A nanobody at a helical face of a nitrate reductase chaperone

How does a small antibody domain hold a helical surface that is charged in one part and, in another, lined with residues too small to offer much grip? The charged part asks for partners of opposite sign. The smooth part, rich in glycine and alanine, asks for side chains that fit closely without needing a deep pocket. The target here is the nitrate reductase molybdenum cofactor assembly chaperone from Bacteria, a protein that helps nitrate reductase acquire its metal cofactor. The binder is a nanobody, a single antibody domain that makes contact mainly through three loops, CDR1, CDR2 and CDR3. Every structure and every outcome below comes from a model's own judgement of the interface, and nothing has been measured.

Target sequence: MNRTRQLFESLAILLSYPKGEIGVVAGQAIAALEGECPEIADRLQEFALTIGRLPLSEREELFTRTFDINPLCCQEVGWQIFGECYDRGGFLVEMRGLLRDRGVTESGELPDHLTHLLALFPRLDDAEAWKLGKDRMVPAIEKMLEGFKDDVNPYRDLLDVVRIVTLKTHLPEGAEHEEADHVR

Starting binder sequence: QVQLQESGGGLVQAGGSLRLSCAASGTTSRILEMGWYRQAPGKEREFVAAIRRGGRTNYADSVKGRFTISRDNAKNTVYLQMNSLKPEDTAVYYCAVTVLLLSVKYLKQYWGQGTQVTVSS

Co-folded model of the target and the binder:
């Protein structure tokens, strides 16, 4: 498994409902970033330390409060982009097709769930990945981030790490200048 | 392997003070955070305080203003100054350190054996 695929699969697990210790998954993700993107590896480290202090029951409650109850932060990318609009149906069909065609096993989440798209992303060619990341994943994450009212929720840091690595992965040479216009 | 040596527990009257210490030794290639947790009988272990390598501290609401965490980086030792102790602070206090083990790509937390703090009313 190449470093990019391991990174995105680790991030998908960190954004999934907590099941136990995160030391292996967090360590893998941090190590993957430290050689290439040390500034964002430190951000992921902060997330991992903060979450690691919580017993599993409190991590489960935090996850549910962050993503499952609050529609502003739900991880369904199609919902963030399209809402209840008919166009989400088309996006769900498209994502299911890509997941099947690229060998990503669907979990119990809908096809447009961010964790599915994270697992899918490193399996796409550069043009496909750039379009999915730029037109769907990043705008959805930015809308989710607006739902965080302050800096105390550690999932804000994790989502910001995911946003940044999604933009940097498959980035065509010379495209870095476009990033500045998206910062509010 | 990281080994933790805790000290400083004991019996104290309400309103009193204790200072806990915990020295980390062994393979400590990158200690990211050192901290304290506690567990009262019949309750879940709870976070008390932590200090990160850069000096940033965090406290549980129940101890904020009464407890102070500090560290001596040269000795890999963390201290917990506990003032204005209450009977509800009675618990076993555990030292914990979090280490990034880069060779195996693992973020691991090590625990001490615990030291008893008893606050009589």
């Amino acid at each position: 498994m190449n470093r990019t695929r391991q990174l995105f699969e680790s991030l998908a697990i960190l954004l999934s409902y907590p099941k136990g210790e995160i030391g292996v998954v967090a360590g893998q993700a941090i190590a993957a970033l430290e050689g290439e993107c040390p500034e964002i590896a430190d951000r992921l480290q902060e997330f991992a330390l903060t979450i690691g202090r919580l017993p599993l029951s409190e991590r489960e409650e935090l996850f549910t409060r962050t993503f499952d109850i609050n529609p502003l932060c739900c991880q369904e990318v199609g919902w963030q982009i399209f809402g209840e609009c008919y166009d989400r149906g088309g996006f769900l069909v498209e994502m299911r097709g890509l997941l099947r065609d690229r060998g990503v096993t669907e979990s119990g989440e809908l096809p447009d769930h961010l964790t599915h798209l994270l697992a899918l992303f490193p399996r796409l060619d550069d043009a496909e990945a750039w379009k999915l990341g730029k037109d769907r994943m990043v705008p959805a994450i930015e809308k989710m981030l607006e739902g965080f009212k302050d800096d105390v929720n550690p999932y804000r840091d994790l989502l910001d790490v995911v946003r940044i690595v999604t933009l940097k992965t498959h980035l065509p040479e010379g495209a870095e200048h476009e990033e500045a216009d998206h910062v509010r | 392997q990281v080994q933790l040596q805790e000290s400083g527990g004991g019996l104290v009257q309400a309103g009193g003070s204790l200072r806990l210490s915990c020295a980390a030794s062994g393979t400590t290639s990158r200690i990211l955070e050192m901290g304290w947790y506690r567990q009262a009988p019949g309750k879940e272990r709870e976070f008390v305080a932590a200090i990160r390598r850069g000096g940033r501290t965090n406290y549980a609401d129940s101890v904020k203003g009464r407890f102070t965490i500090s560290r001596d980086n040269a000795k890999n030792t963390v201290y917990l100054q506990m003032n204005s102790l209450k009977p509800e602070d009675t618990a076993v206090y555990y030292c914990a350190v979090t280490v990034l083990l880069l060779s195996v790509k693992y973020l691991k937390q090590y625990w001490g054996q615990g030291t008893q703090v008893t606050v009589s009313s």

Residues are numbered sequentially along each chain. In the starting model, CDR1 and CDR2 cover the charged part of the site. Binder E33 forms a salt bridge with target R53, while binder R52 and R56 form salt bridges with target E46. Binder R52 also hydrogen-bonds to target T50, and binder L32 rests against target Q45 and L49. CDR3 covers the smoother part: the backbones of binder K105 and L107 hydrogen-bond to those of target Q28 and G23. Each trial alters the best design so far, called the parent.

Trial 1. The mutation is L102Y, in CDR3 of the binder. In the parent, L102 only grazes target E34, at the edge of the contact area. In the L102Y variant, the binder's hold on the target is predicted to be weaker, and the parent stays as it was. The model finds no reliable placement for Y102, so its contacts cannot be described. The slight contact made by the old leucine does not explain the loss.

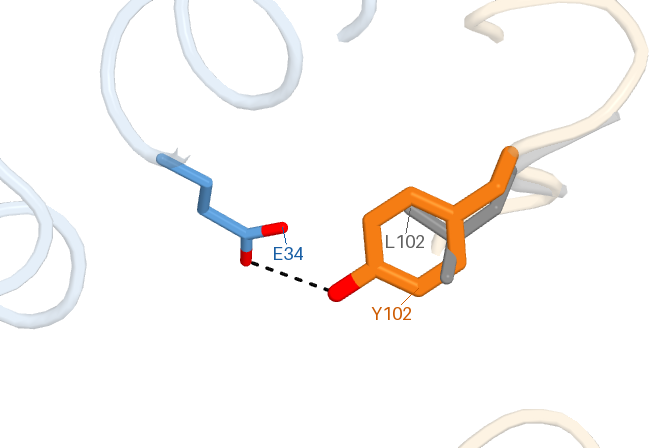
Binder mutation L102Y near target E34, with the old side chain in gray, the new one in orange and the target residue in blue. These views use one predicted model apiece and draw its polar contacts as dashes; only those that persist from model to model count as bonds in the text.

Trial 2. The mutation is L107F, further along CDR3. L107 does two jobs in the parent: its backbone hydrogen-bonds to the backbone of target G23, and its side chain lies against the same glycine. With L107F assessed, the binder is predicted to underperform the parent, which is kept. The position of F107 is not resolved with confidence. Phenylalanine is as nonpolar as leucine but larger, so a likely reason is that the bigger ring is hard to accommodate here.

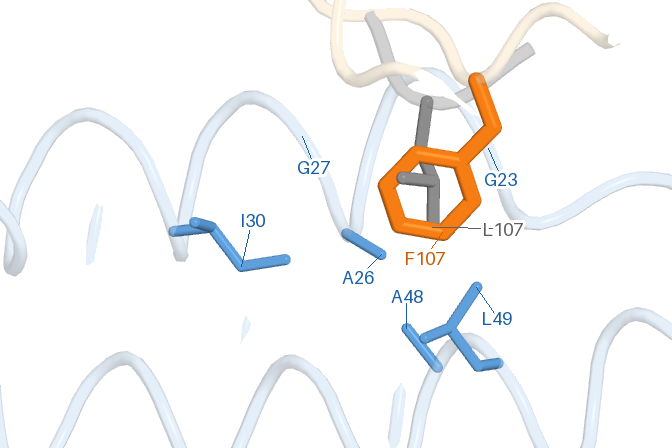
Binder mutation L107F beside target G23, A26, G27, I30, A48 and L49.

Trial 3. The mutation is K105F, also in CDR3. The parent's K105 pairs through its backbone with the backbone of target Q28, and its side chain lies along Q28 and A31. If K105F is made, binding to the target is likely to be poorer, so the lysine remains. The model offers no dependable pose for F105. The flexible lysine chain has given way to a broad, rigid ring, and that bulk may not suit this stretch of the helix.

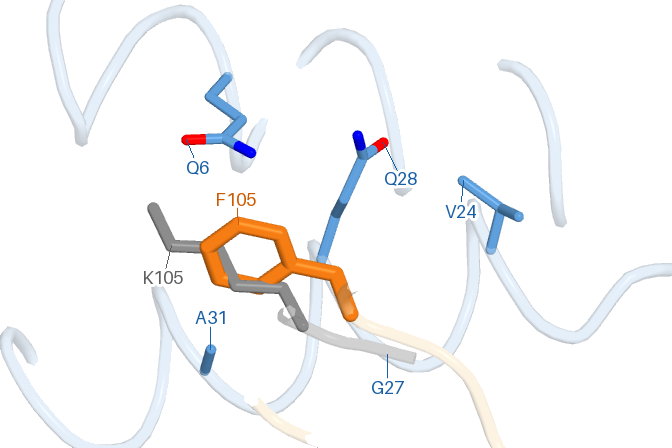
Binder mutation K105F beside target Q6, V24, G27, Q28 and A31.

Trial 4. The mutation is L102N, which returns to the CDR3 position that grazes target E34. This time the nonpolar leucine gives way to a shorter, polar amide. In the L102N variant, the predicted hold on the target is weaker, and the parent does not change. No trustworthy contacts can be assigned to N102. Both a large aromatic residue and a small polar one do worse than leucine in this parent, yet leucine's faint contact with E34 does not show why.

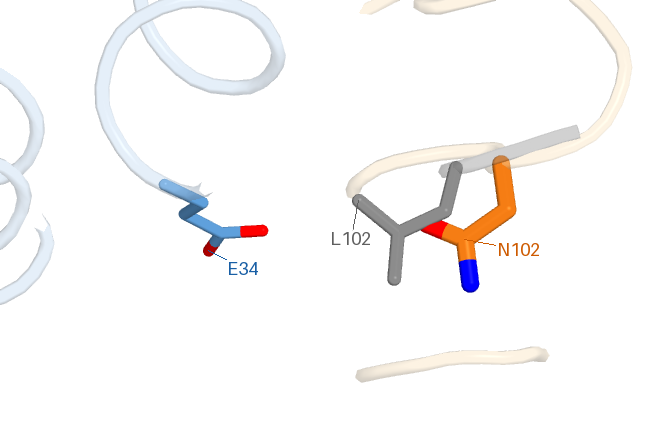
Binder mutation L102N near target E34.

Trial 5. The mutation is E33F, in CDR1. E33 sits at the center of the charged part of the site, where it forms a salt bridge with target R53 and also touches target L49. Assessed by the model, E33F is expected to underperform the parent, and E33 is retained. The pose of F33 is uncertain. The simplest inference is electrostatic: phenylalanine carries no charge, so it cannot replace the salt bridge to R53, even though it could in principle suit L49.

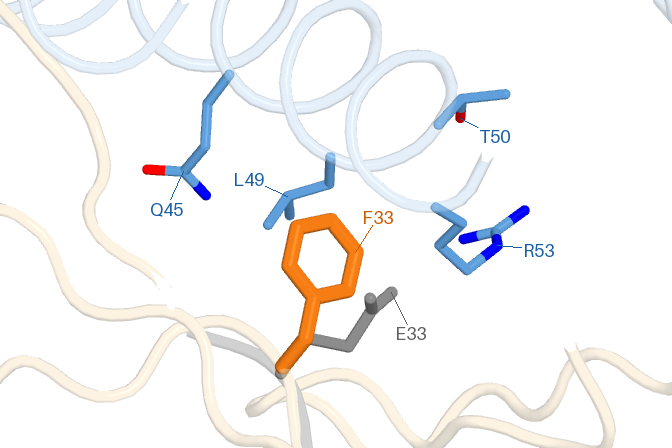
Binder mutation E33F, laid onto the parent's pose, beside target Q45, L49, T50 and R53.

Trial 6. The mutation is Y106F, in CDR3. The parent's Y106 hydrogen-bonds to target E21 and lies against target G23 and V24. The change is small, since it removes the hydroxyl group and keeps the ring. If Y106F is made, binding is nevertheless likely to be poorer, and the tyrosine stays. F106 has no confidently modelled position. Because only the polar group is lost, the result suggests that a side chain with a polar end is favored here.

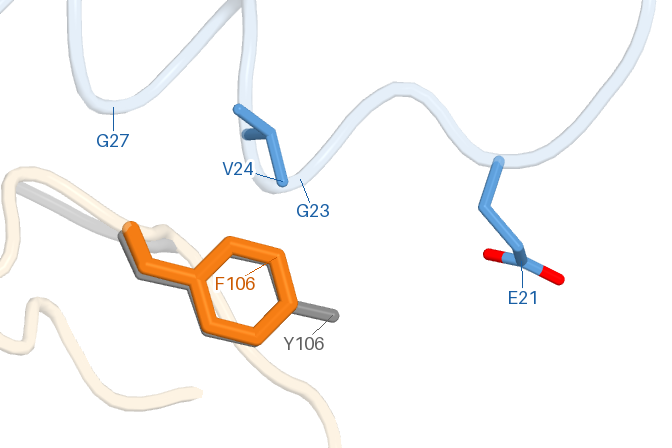
Binder mutation Y106F beside target E21, G23, V24 and G27.

Trial 7. Two CDR3 mutations are made together, T98Y/K105Y. In the parent, T98 touches target L49, while K105 makes its backbone pairing with Q28 and lies along Q28 and A31. In the T98Y/K105Y variant, the binder's hold on the target is predicted to be weaker, and neither mutation is carried forward. Neither tyrosine can be placed reliably. Both positions gain a bulky ring, which may be the difficulty, but the trial cannot say which of the two does the harm.

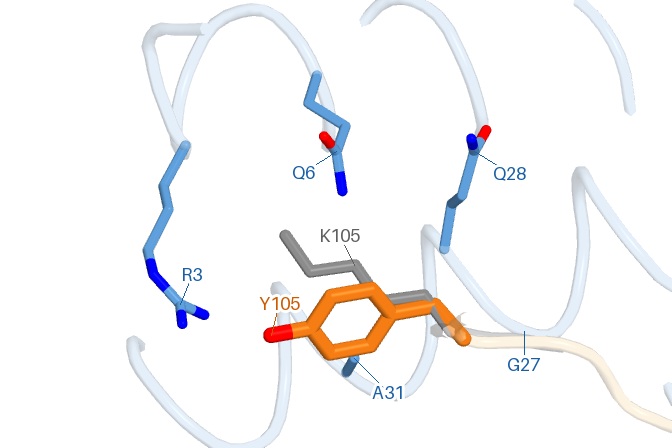
Binder mutation K105Y beside target R3, Q6, G27, Q28 and A31.

Trial 8. Again two mutations are combined, L32V in CDR1 and L107N in CDR3. L32 touches target Q45 and L49; L107 pairs with G23 through its backbone and rests its side chain there. Assessed as a pair, L32V/L107N is predicted to fall short of the parent, which is unchanged. The model gives no secure pose for either new residue. Both mutations reduce nonpolar surface, one by shortening the side chain and the other by making it polar. That may explain the loss, though the two effects cannot be separated.

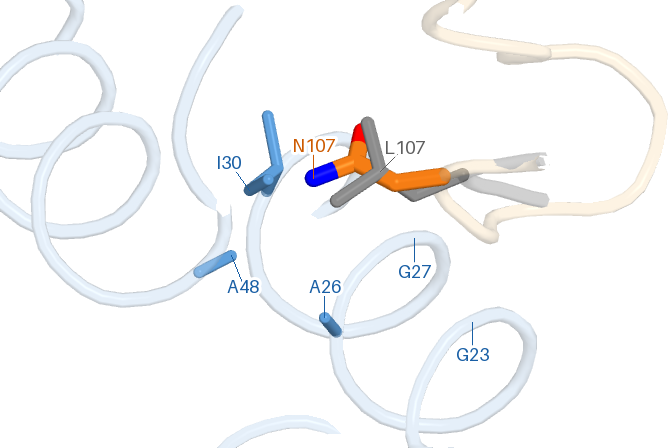
Binder mutation L107N, laid onto the parent's pose, beside target G23, A26, G27, I30 and A48.

Trial 9. The mutation is K105Y, now on its own. The lysine's contacts are as before, a backbone pairing with target Q28 and a side chain lying along Q28 and A31. If K105Y is made, binding to the target is likely to be poorer, and K105 is kept. Y105 has no well-defined position in the model. A large aromatic side chain again seems a poor match for this spot. K105Y alone is enough to weaken the prediction, so the effect of T98Y in trial 7 remains open.

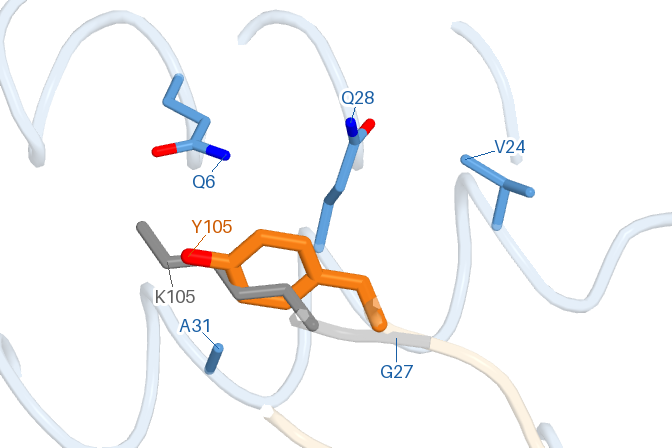
Binder mutation K105Y beside target Q6, V24, G27, Q28 and A31.

Trial 10. The mutation is Y106E. The tyrosine it replaces hydrogen-bonds to target E21 and touches target G23 and V24. In the Y106E variant, the binder's hold on the target is predicted to be far stronger, so this design becomes the new parent. E106 rests against V24, and neither the hydrogen bond to E21 nor the contact with G23 appears. The visible contacts shrink, so they do not explain the gain. It does fit the earlier hint that a polar end is favored at this position.

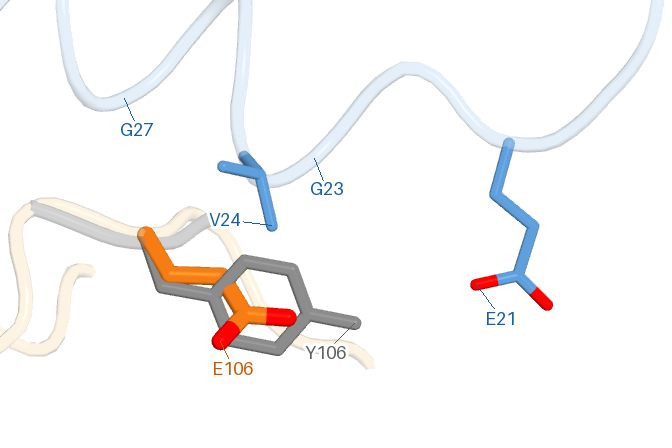
Binder mutation Y106E beside target E21, G23, V24 and G27.

Trial 11. With Y106E in place, the mutation is K105P. K105 still pairs with target Q28 through its backbone and lies along Q28 and A31. Assessed in this parent, K105P is predicted to do better, and it is carried forward. P105 touches target G27, Q28 and A31, though the backbone hydrogen bond to Q28 is no longer seen. Nearby, E106 now reaches G23 and L107 reaches A48. A plausible reason is that proline's compact, nonpolar ring suits the small residues G27 and A31.

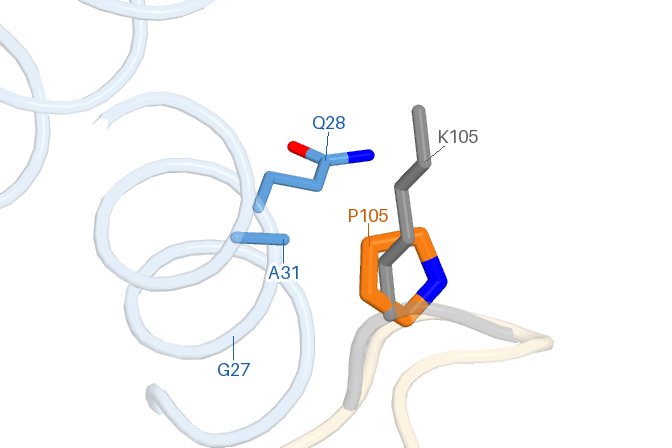
Binder mutation K105P beside target G27, Q28 and A31.

Trial 12. The parent now carries Y106E and K105P, and the mutation is L100F in CDR3. L100 lies against target I30, a nonpolar contact. If L100F is made, binding is likely to be much poorer, and the leucine is restored. The model cannot settle on a position for F100. Phenylalanine would normally be a reasonable partner for isoleucine, so the kind of chemistry does not explain the loss. The larger ring may simply not fit among its present neighbors.

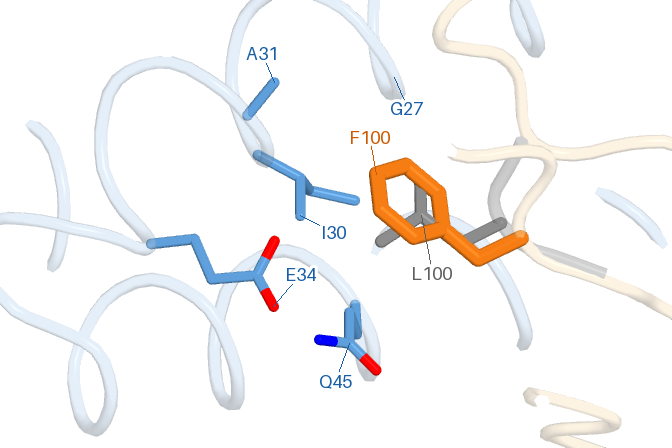
Binder mutation L100F beside target G27, I30, A31, E34 and Q45.

Trial 13. The mutations are L100F/L102E, made in the same parent as before. L100 touches target I30, and L102 in this parent touches target A31. In the L100F/L102E variant, the hold on the target is predicted to be stronger, and both mutations are kept. F100 now lies against G27, I30 and A31, while E102 has no lasting contact with the target. L107 gains I30 but gives up its side-chain contacts with G23 and A48. It may be that F100 can settle on A31 once L102 no longer occupies it. L102E has not been tested alone, so the gain belongs to the pair.

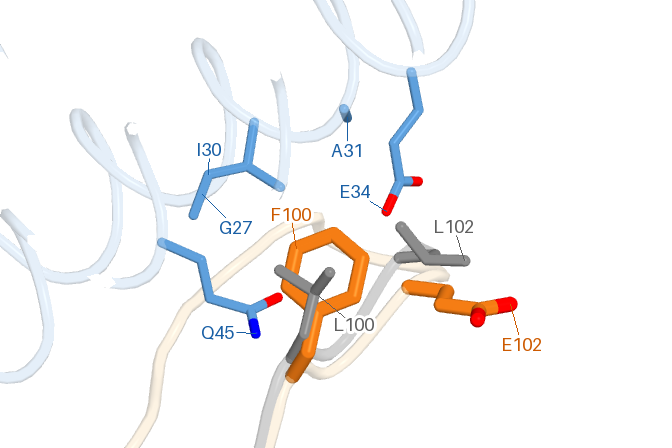
Binder mutations L100F/L102E beside target G27, I30, A31, E34 and Q45.

Trial 14. The mutation is A50E, at the start of CDR2. The parent's A50 comes only lightly into contact with target R53. Assessed by the model, A50E is predicted to do far worse than the parent, and the alanine stays. E50 has no reliable pose. Charge alone would suggest the opposite result, since glutamate and arginine attract. One possible reason is size: the longer side chain may not fit where the small alanine sits.

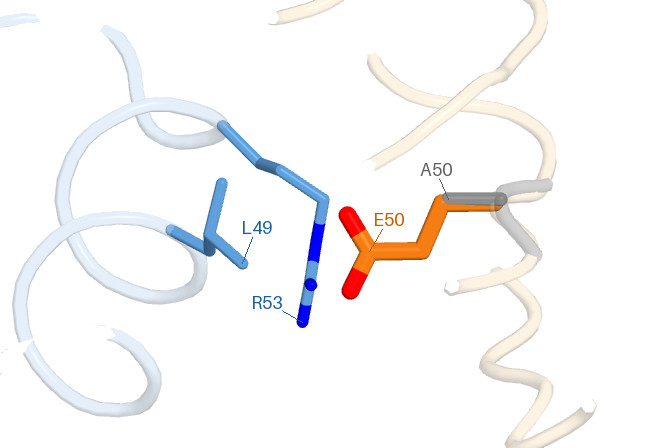
Binder mutation A50E, laid onto the parent's pose, beside target L49 and R53.

Trial 15. The mutations are P105V/L107D, both in CDR3. P105 touches target G27, Q28 and A31. L107 keeps its backbone hydrogen bond to G23 and rests its side chain on I30. If P105V/L107D is made, binding is likely to be much poorer, and both old residues remain. Neither V105 nor D107 is placed with confidence. Aspartate would bring a charge to a spot where leucine meets nonpolar I30, a likely source of trouble, but the share due to P105V is unknown.

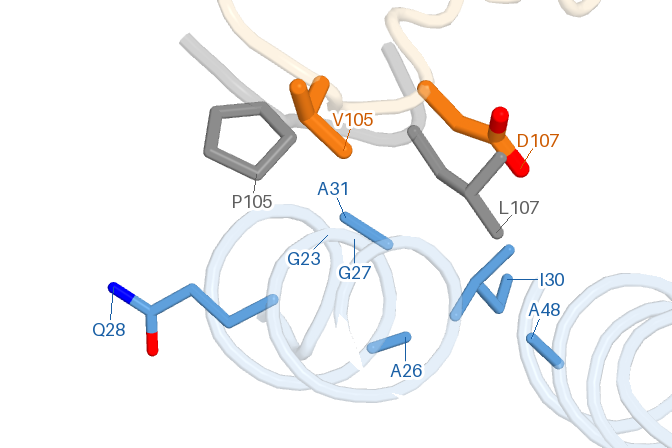
Binder mutations P105V/L107D, laid onto the parent's pose, beside target G23, A26, G27, Q28, I30, A31 and A48.

Trial 16. The mutations are R53S in CDR2 and T98V in CDR3. The binder's own R53, not to be confused with target R53, has no lasting contact with the target, while T98 touches target L49. In the R53S/T98V variant, the binder's hold on the target is predicted to be stronger, and both mutations are adopted. V98 still touches L49, and S53 touches nothing steadily. L107 gains A26, while binder Y37 loses its contact with target R53. Valine is less polar than threonine and may suit L49 better, but R53S could equally contribute.

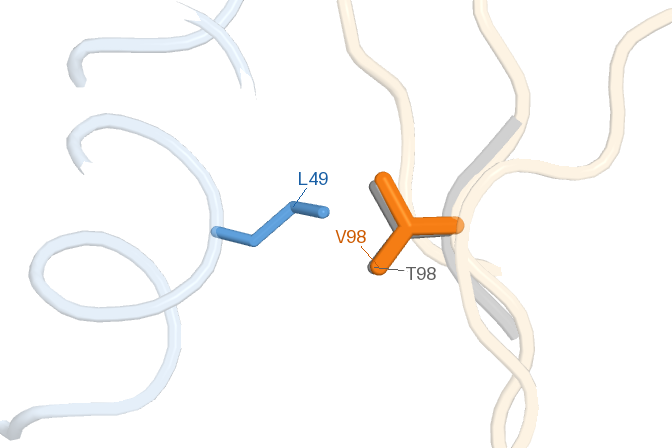
Binder mutation T98V beside target L49.

The best design overall is the one from trial 16. It carries R53S, T98V, L100F, L102E, K105P and Y106E, and it is predicted to bind far better than the starting design.

Final binder sequence: QVQLQESGGGLVQAGGSLRLSCAASGTTSRILEMGWYRQAPGKEREFVAAIRSGGRTNYADSVKGRFTISRDNAKNTVYLQMNSLKPEDTAVYYCAVVVFLESVPELKQYWGQGTQVTVSS

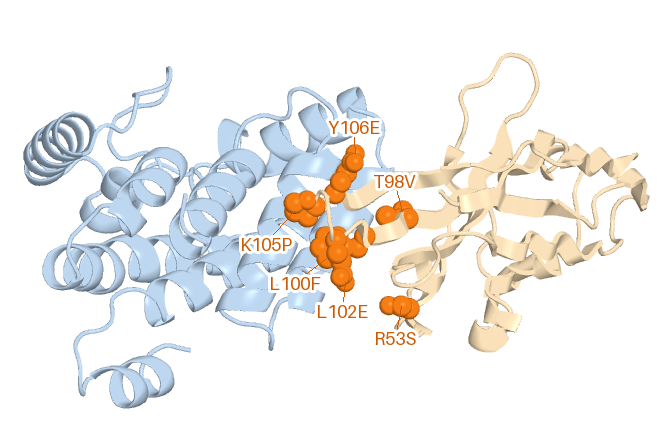
The whole final complex, with the target in pale blue, the binder in pale orange and the side chains that differ from the start as orange spheres.

What does this target want from a binder? At the charged part of the site, the predictions favor a negative side chain at binder position 33, facing target R53, and the one uncharged replacement tried there is predicted to weaken binding. Arginines at 52 and 56 answer target E46 throughout, although no trial tests them. Position 50 is best left small: a glutamate there is predicted to be costly despite its favorable charge.

Around target L49, the model favors nonpolar side chains. Leucine at 32 and valine at 98 both fit that picture, but changes at these positions were only ever tested alongside others, so the evidence is indirect.

Along the smooth stretch from target G23 to A31, fit matters as much as polarity. Position 105 favors compact proline over the aromatic rings of phenylalanine and tyrosine. Position 107 favors leucine: phenylalanine alone does worse, and so do the pairs that include asparagine or aspartate. Position 106 favors glutamate over tyrosine, and tyrosine over phenylalanine, for reasons the contacts do not reveal.

Positions 100 and 102 are best considered together. Phenylalanine at 100 is predicted to be harmful beside leucine at 102 but helpful beside glutamate. The broader lesson is that a side chain's value depends on its neighbors, so a residue that fails alone may still deserve a trial in company.